# Editing a minibinder against a Bacillaceae lipoprotein

The surface this binder covers is mostly loops, gathered around a little strand structure, with acidic side chains set among hydrophobic ones. It belongs to a membrane lipoprotein lipid attachment site-containing protein from Bacillaceae.

The target sequence, possibly one domain of the protein: MKRFLVGAILLLILSGCQSYETMSLLDESVETVNVSESQGRGDMNQEILHSFNKEKELKFWERAITNARLQSGGEALDNPDYDVMVEYKAEDAARLPTHAIHLWLGKEGEKSYFMYIEGDGVYETSAKVTKEMREYLLSGE

The starting binder, a helical miniprotein of 80 residues: NLEEAFFKFNAVFPYKFQKIMKKYNIPKEKRKAFRKAMVKFLKEIEKGIENGEITDEKEVKEYMEKFLKELEEEAKELSQ

Predicted structure:
């Protein structure tokens, strides 16, 4: 009875774990994050606007992307503002493909949104992340 | 054109790969083998395009879809 009850509790924990889904990247080291102006959903603009390769920059983009939470209600989104291309480090001469993401960059004090190039889920960031992305993408204008 | 179509499919693969890995709850240590298989497949397609063995965008799409189906079948078997 005692061991059966513990097994039942574990099953309930596993079946009841309906946490927020976050956006994910490959479990590999990121080498570069390239950002371009988006020209619509379903493609990636190859005319790079910003290229980030410094450790602090890469850690920021990884955190911004992987902490973005799947939105439960549909937000009506127009065309993306930016295309974000995550390029991974080669391992053993093998090259991983690019992770392609659309970005809707909010105004100051607003949230921002990510979407995989062919996904239908919208992933939401905080206003704090919006401010940081704006500093990376818009500062010096 | 054929190279542009290959790039578009290459850009979609990480999303579809991650979706399969999550669907079948594949352990992190086993995902590396699937990623290496994916990279090897993409290199073979690229080589076939360069060698003129693959000349049609439809062929690229069919090869990519077939590989993803096989990847999902392997992931399903491992999830047992």
């Amino acid at each position: 009875m005692k061991r059966f009850l513990v097994g039942a509790i574990l099953l309930l924990i596993l079946s009841g774990c309906q946490s927020y889904e976050t956006m994910s990247l490959l479990d590999e080291s990121v080498e570069t994050v390239n950002v371009s102006e988006s020209q619509g959903r379903g493609d990636m603009n190859q005319e790079i606007l910003h290229s980030f390769n410094k450790e602090k920059e890469l850690k920021f983009w990884e955190r911004a992307i992987t902490n973005a939470r799947l939105q439960s209600g549909g937000e009506a989104l127009d065309n993306p503002d930016y295309d974000v291309m995550v390029e991974y480090k080669a391992e053993d001469a093998a090259r991983l493909p690019t992770h392609a993401i659309h970005l809707w960059l909010g105004k100051e004090g607003e949230k921002s949104y990510f979407m995989y190039i062919e996904g239908d889920g919208v992933y939401e960031t905080s206003a704090k992340v919006t401010k940081e992305m704006r500093e990376y993408l818009l500062s010096g204008e | 054109n054929l190279e542009e179509a290959f790039f578009k499919f290459n850009a979609v693969f990480p999303y579809k790969f991650q979706k399969i890995m999550k669907k079948y709850n594949i352990p992190k240590e086993k995902r590396k083998a699937f990623r290496k298989a994916m990279v090897k497949f993409l290199k073979e397609i690229e080589k076939g395009i360069e060698n003129g063995e693959i000349t049609d965008e439809k062929e690229v799409k069919e090869y990519m879809e077939k590989f993803l189906k096989e990847l999902e079948e392997e992931a399903k078997e491992l999830s047992q």

The binder's helix 1 runs past target M44 and Q46, across P97, H99 and Y116 to G119, and on to S24 through L26. Helix 2 meets target D27, E28 and the loop from A94 to P97. Every structure and binding outcome here is a computed prediction, and none comes from an experiment. Each variant is made from the current lead, which at first is the starting binder.

## 1. F7A

Binder F7, on helix 1, rests against target M44 and Q46. Should we worry that cutting it to alanine might damage binding?

Yes, binding is predicted to worsen, and the edit is dropped. The variant cannot be placed reliably on the target, but a sizeable hydrophobic side chain probably matters here.

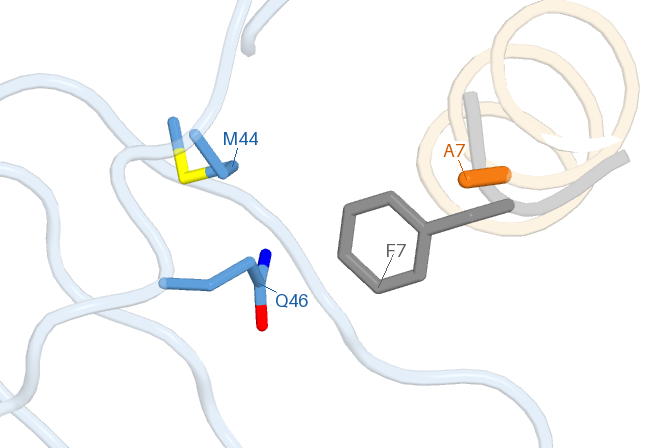
F7A beside target M44 and Q46, with the old side chain in gray, the new one in orange and target residues in blue. The close-ups each come from a single predicted structure, whose polar contacts are dashed; the description keeps to bonds found in a majority of the models.

## 2. N10W

Binder N10, a turn further along, touches target P97. Does the N10W variant retain less affinity than the current lead?

No, its predicted affinity is about the same, and N10 stays. With no trustworthy bound structure, we cannot say what the tryptophan does.

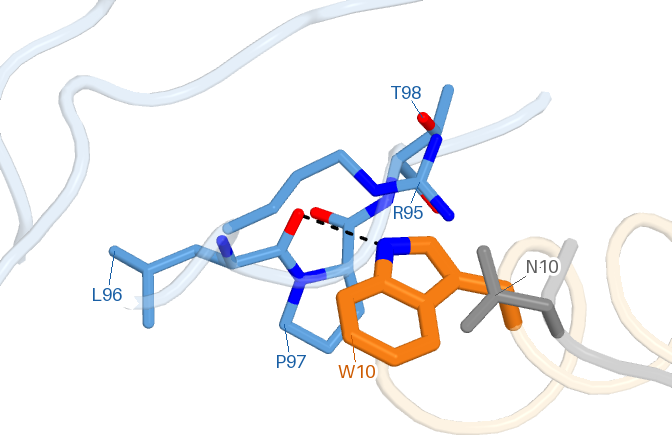
N10W with target R95, L96, P97 and T98.

## 3. N10D, Y15L and R35Y

On helix 1, N10 touches target P97, and Y15 lies against target Y116, E118 and G119. On helix 2, R35 forms a salt bridge with target E28. Is replacing all three likely to harm binding?

Yes, harm is predicted, and the current lead stands. The bound arrangement is uncertain. Losing an aromatic ring, losing a charge pair or adding an acid near an acidic surface could each contribute.

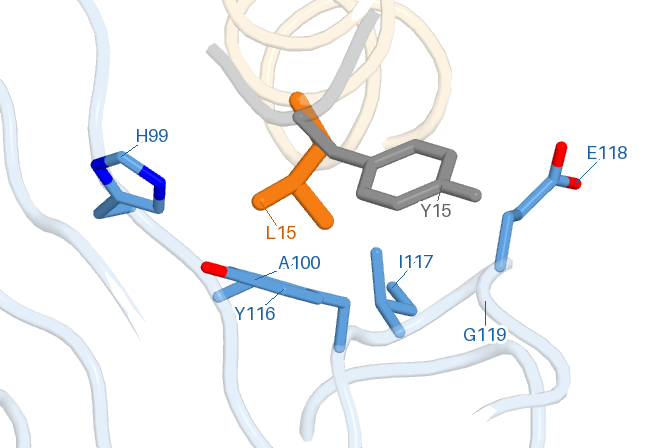
Y15L, with the variant laid onto the earlier design's pose, near target H99, Y116, E118 and G119.

## 4. K8H and Q18M

On helix 1, K8 has no lasting hold on the target, while Q18 touches target L25 and L26 and hydrogen-bonds to the L25 backbone. Would these edits be expected to raise or lower binding?

Raise it, most likely, and the variant becomes the current lead. H8 hydrogen-bonds to the backbone of target G42, M18 lies against target S24 and L26, and binder R31 gains a salt bridge with target D27. Methionine plausibly suits the neighboring leucine, though neither edit can be credited alone.

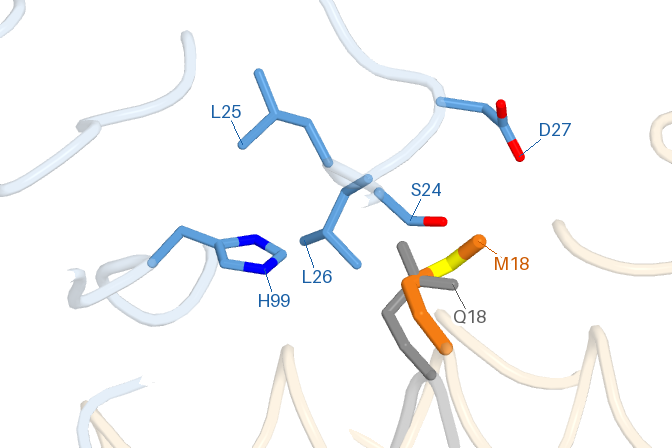
Q18M among target S24, L25, L26, D27 and H99.

## 5. F7Q and R35N

Binder F7 touches target M44 and Q46, and binder R35 now pairs with target D27 and E28. Is there reason to fear putting neutral amides at both positions?

Yes, modelled binding weakens, and neither edit is kept. Q7 loses touch with the target, and N35 reaches E28 without the salt bridges. Binder M38 gains target L26, but binder N10 loses a hydrogen bond to target T98, and binder K16 its pairing with target E118. Lost hydrophobic contact and lost charge attraction may both count.

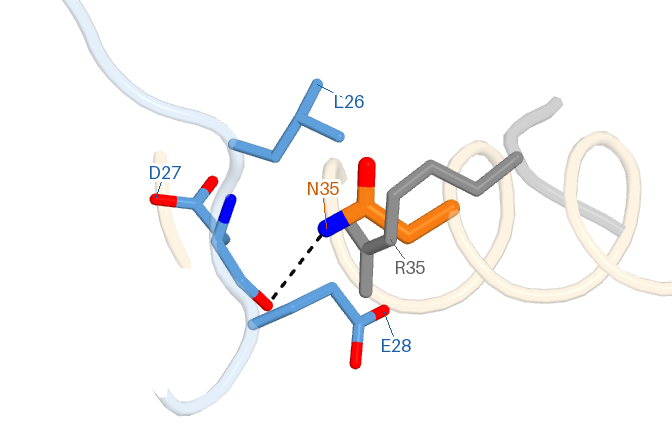
R35N beside target L26, D27 and E28.

## 6. A11L

Binder A11, on helix 1, only grazes target T98, A100 and I117. Does the A11L variant hold less affinity than the current lead?

No, it is predicted to hold more, and it takes over as the current lead. L11 settles against those residues and target M44, apparently filling a largely hydrophobic hollow. The gain comes even though binder F7 loses M44 and binder N10 loses its hydrogen bond to the T98 backbone.

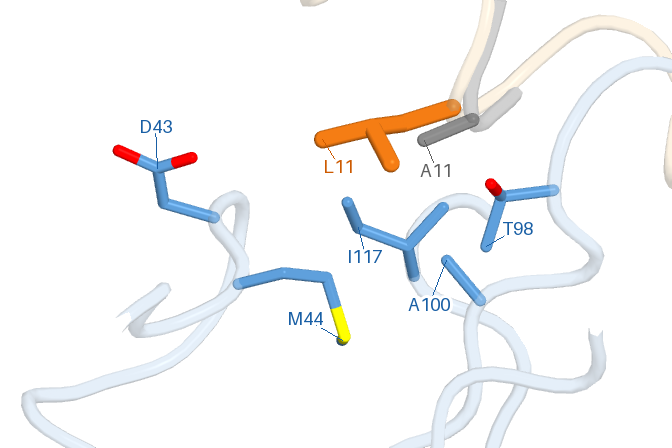
A11L among target D43, M44, T98, A100 and I117.

## 7. P14Y, M38Y and V39D

P14, on helix 1, nestles among target L26, P97, T98 and H99. On helix 2, M38 touches target P97, and V39 skims target A94 to L96. Are these edits likely to be harmful?

Yes, predicted binding falls sharply, and all are discarded. Y14 keeps only L26 and P97, Y38 disengages, and D39 meets target A93. Binder L42 also loses P97. New contacts, from binder F6 and E46 to target R95 and binder Y15 to target G119, do not compensate. The larger rings may disturb the close fit around P97.

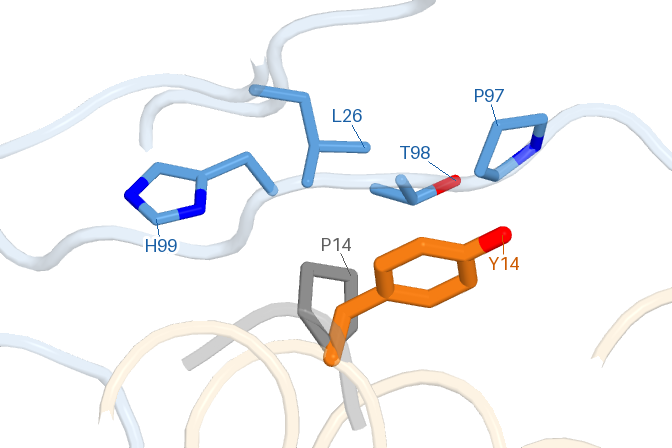
P14Y with target L26, P97, T98 and H99.

## 8. F7L

In the current lead, binder F7 touches only target Q46. Would we expect leucine to raise or lower binding?

Raise it, by prediction, so F7L is carried forward. L7 touches the same Q46, and the contacts do not explain the gain. Perhaps leucine keeps hydrophobic bulk that alanine lacks while fitting more easily beside binder L11.

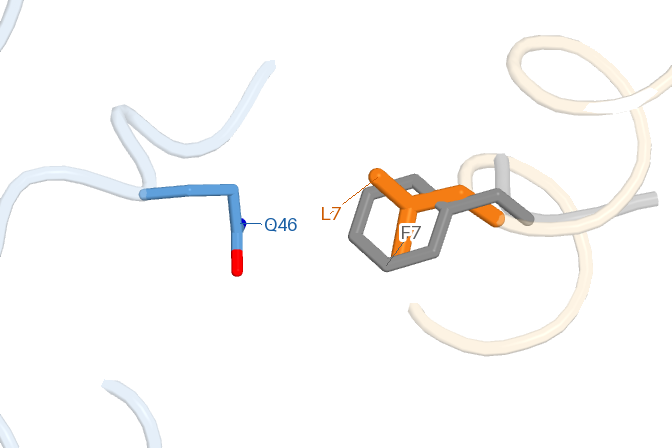
F7L beside target Q46.

## 9. K16M

Binder K16, on helix 1, forms a salt bridge with target E118. Should a swap to methionine, similar in length but uncharged, concern us?

Yes, binding is predicted to be far worse, and K16 stays. M16 finds no regular partner, and binder P14 loses target T98. The positive charge facing E118 seems to be what matters.

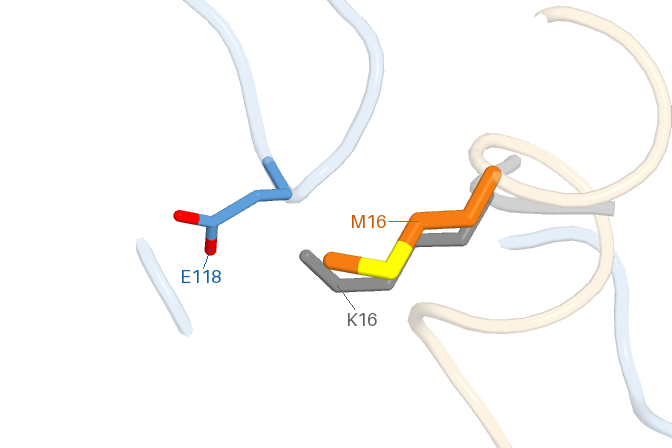
K16M beside target E118.

## 10. P14T, Y15L and L42W

Binder P14 sits among target L26 and P97 to H99, binder Y15 touches target Y116 and E118, and L42 on helix 2 meets target P97. Does a variant changing all three retain less affinity?

Yes, far less in the prediction, and it is set aside. No dependable bound structure emerges, and the loss cannot be divided among the edits.

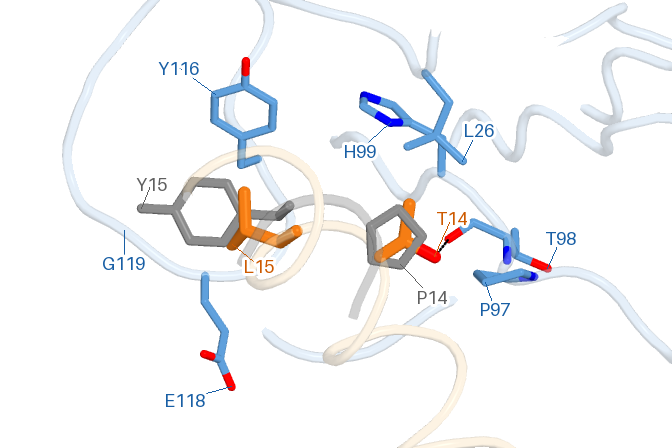
P14T and Y15L with target L26, P97, H99, Y116 and E118.

## 11. Y15L

Now binder Y15 alone changes, giving up the ring that lies against target Y116 and E118. Is leucine here likely to harm binding?

Yes, the computed loss is large, so Y15 remains. The variant's position on the target is unresolved, but hydrophobicity alone seems insufficient. Tyrosine's flat ring or its hydroxyl may be needed.

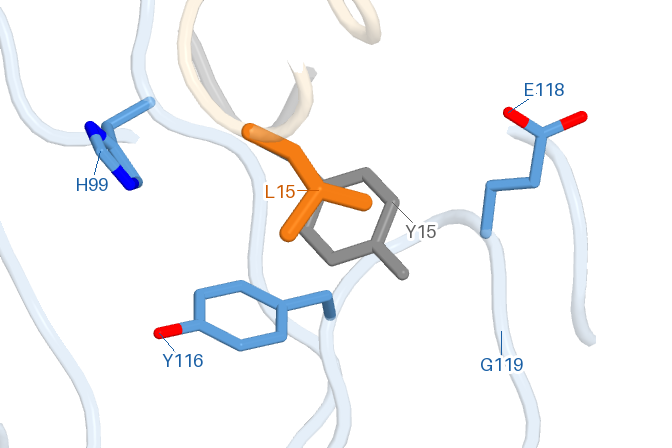
Y15L near target H99, Y116, E118 and G119.

## 12. F13Y

Binder F13, on helix 1, leans on target P97. Would adding a hydroxyl through F13Y be expected to raise or lower binding?

Lower it, most likely, and the current lead is unchanged. Y13 no longer stays in contact with the target, perhaps because the polar tip is poorly accommodated.

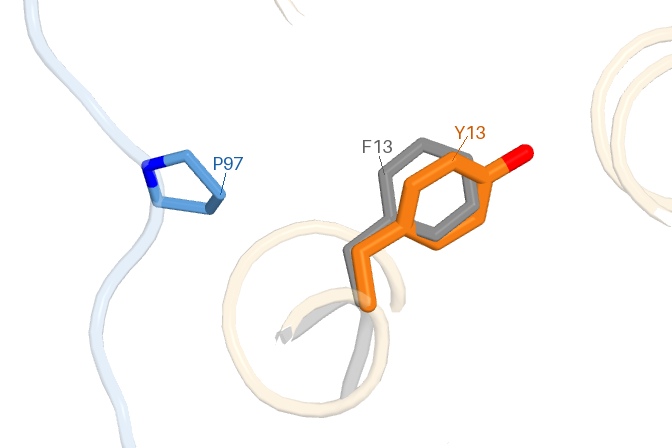
F13Y beside target P97.

## 13. F13M

F13M trades the same ring against target P97 for a flexible, nonpolar chain. Should we worry about that?

No, it is predicted to enhance binding, and this variant becomes the current lead. M13 only brushes P97, and binder N10 loses contact with it, so the contacts leave the gain unexplained. Methionine may fit better within the binder itself.

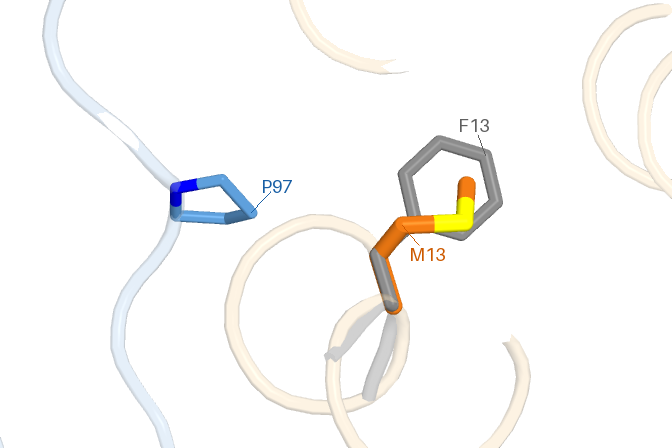
F13M beside target P97.

## 14. L11A

Binder L11 sits against target M44, T98, A100 and I117. Does returning it to alanine leave less affinity?

Yes, predicted affinity is much lower, and L11 is retained. A11 scarcely reaches those residues, and binder L7 loses target Q46, although binder N10 regains target P97 and the T98 hydrogen bond. This supports the idea that the hollow needs filling.

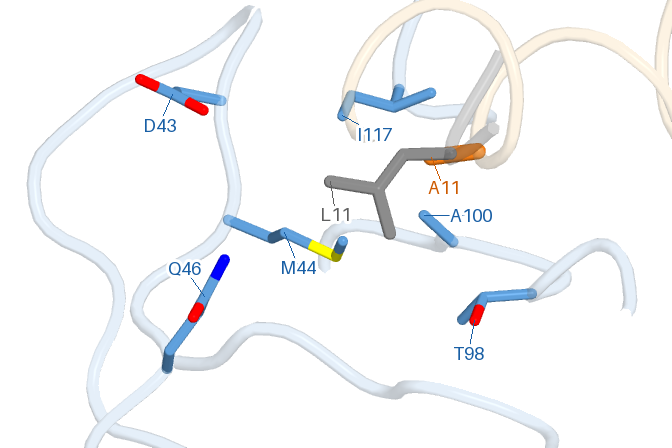
L11A among target M44, Q46, T98, A100 and I117.

## 15. E3R and E4A

Binder E3 and E4, near the start of helix 1, make no persistent contact with the target. Is replacing these acids likely to be harmful?

No, the predicted effect is about neutral, and the edits are not adopted. Neither new residue engages the target. Binder R35 gains a hydrogen bond to the backbone of target D27, while binder L7 and P14 lose target Q46 and T98, respectively. Charge at this end seems to matter little.

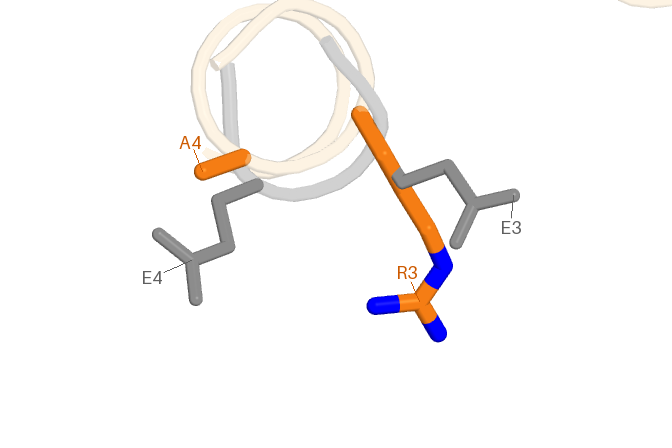
E3R and E4A, with no target residue close enough to be drawn.

## 16. F17I

Binder F17, on helix 1, covers target L26. Relative to the current lead, should isoleucine raise or lower binding?

Lower it, the prediction says, so F17 stays. I17 still touches L26, but binder M18 shifts from L26 to target Y116. Binder L7, P14 and R35 change contacts as in the previous variant. A shorter, beta-branched side chain may cover the leucine less well and suit the helix less.

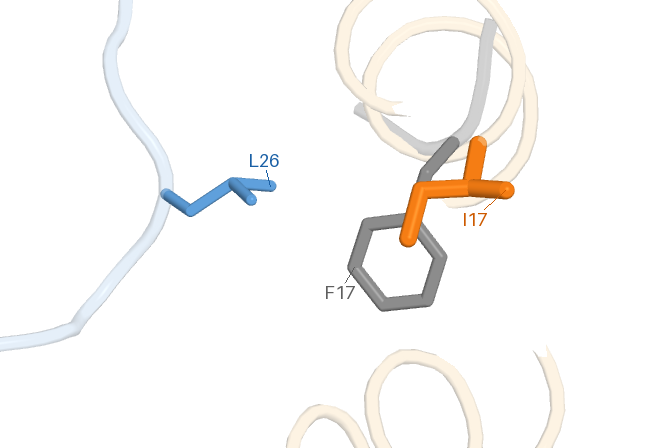
F17I beside target L26.

## 17. Y15K

Binder Y15 lies against target Y116 and E118, and Y15K puts a positive charge in its place. Is there cause for concern?

Yes, binding is predicted to worsen greatly, and the edit is rejected. The variant has no convincing placement on the target. Together with Y15L, this suggests that neither charge nor aliphatic bulk can stand in for tyrosine.

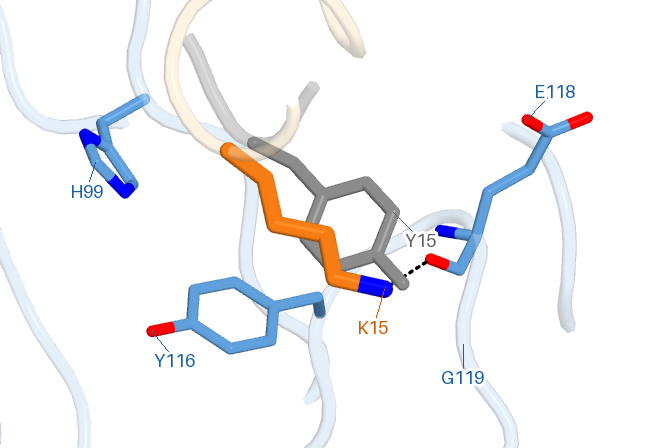
Y15K near target H99, Y116, E118 and G119.

## 18. F6Y, R35K and L78A

F6 on helix 1 and L78 on helix 3 have no regular target partners, while binder R35 touches target L26 and pairs with E28. Does this variant retain less affinity than the current lead?

No, it is computed to hold more, and all three edits are kept. K35 preserves the E28 salt bridge and hydrogen-bonds to the L26 backbone, while Y6 and A78 remain unengaged. Binder N10 and M13 settle onto target P97, and N10 recovers its bond to the target T98 backbone. Lysine may fit the acidic loop better, but the other edits could act through the binder's fold.

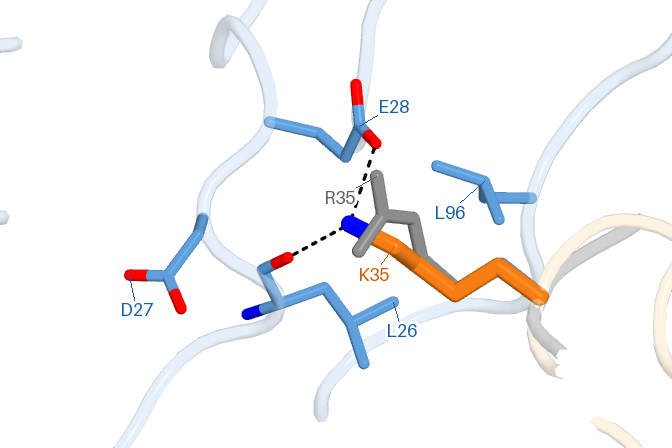
R35K with target L26, D27, E28 and L96.

## 19. A33P

Binder A33, on helix 2, has no sustained contact with the target. Is proline there likely to harm binding?

No, predicted binding is about the same, and A33 stays. P33 does not engage the target either. Proline often disrupts helices, and the contacts do not explain why it seems tolerated here.

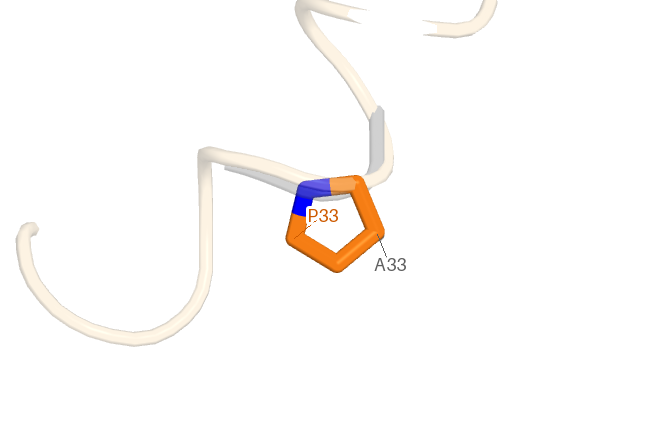
A33P, with no target residue near enough to be drawn.

## What this target wants from a binder

The best design overall is variant 18, which carries F6Y, F7L, K8H, A11L, F13M, Q18M, R35K and L78A. It is predicted to bind far better than the starting binder, with a confidently modelled interface.

Its sequence: NLEEAYLHFNLVMPYKFMKIMKKYNIPKEKRKAFKKAMVKFLKEIEKGIENGEITDEKEVKEYMEKFLKELEEEAKEASQ

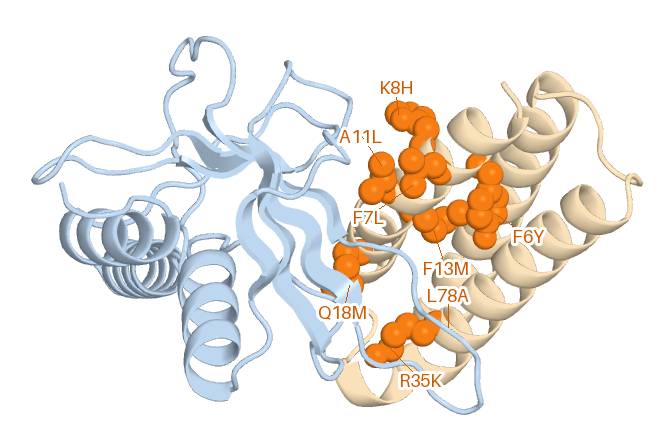
The final complex, with the target in pale blue, the binder in pale orange and side chains that differ from the start as orange spheres.

The predictions favor an interface carried mainly by helix 1. The clearest preferences are leucine at binder position 11, against target M44, T98 and A100, tyrosine at 15, against target Y116 and E118, and lysine at 16, paired with E118. Around them, the favored side chains are nonpolar: leucine at 7, methionine at 13 and phenylalanine at 17.

Other preferences rest on combined edits and are less certain. The predictions favor keeping binder P14, M38 and L42 around target P97, binder V39 by target A94 and L96, and binder M18 on target L26. They also favor a positive residue at binder position 35 facing target E28, alongside binder R31 paired with target D27.

They disfavor shrinking binder positions 7 or 11 to alanine, replacing Y15 with leucine or lysine, removing the charge at 16, and placing tyrosine at 13 or isoleucine at 17. Bulky aromatics at 14, 38 and 42 also deserve caution, since the variants containing them lose much of their predicted binding.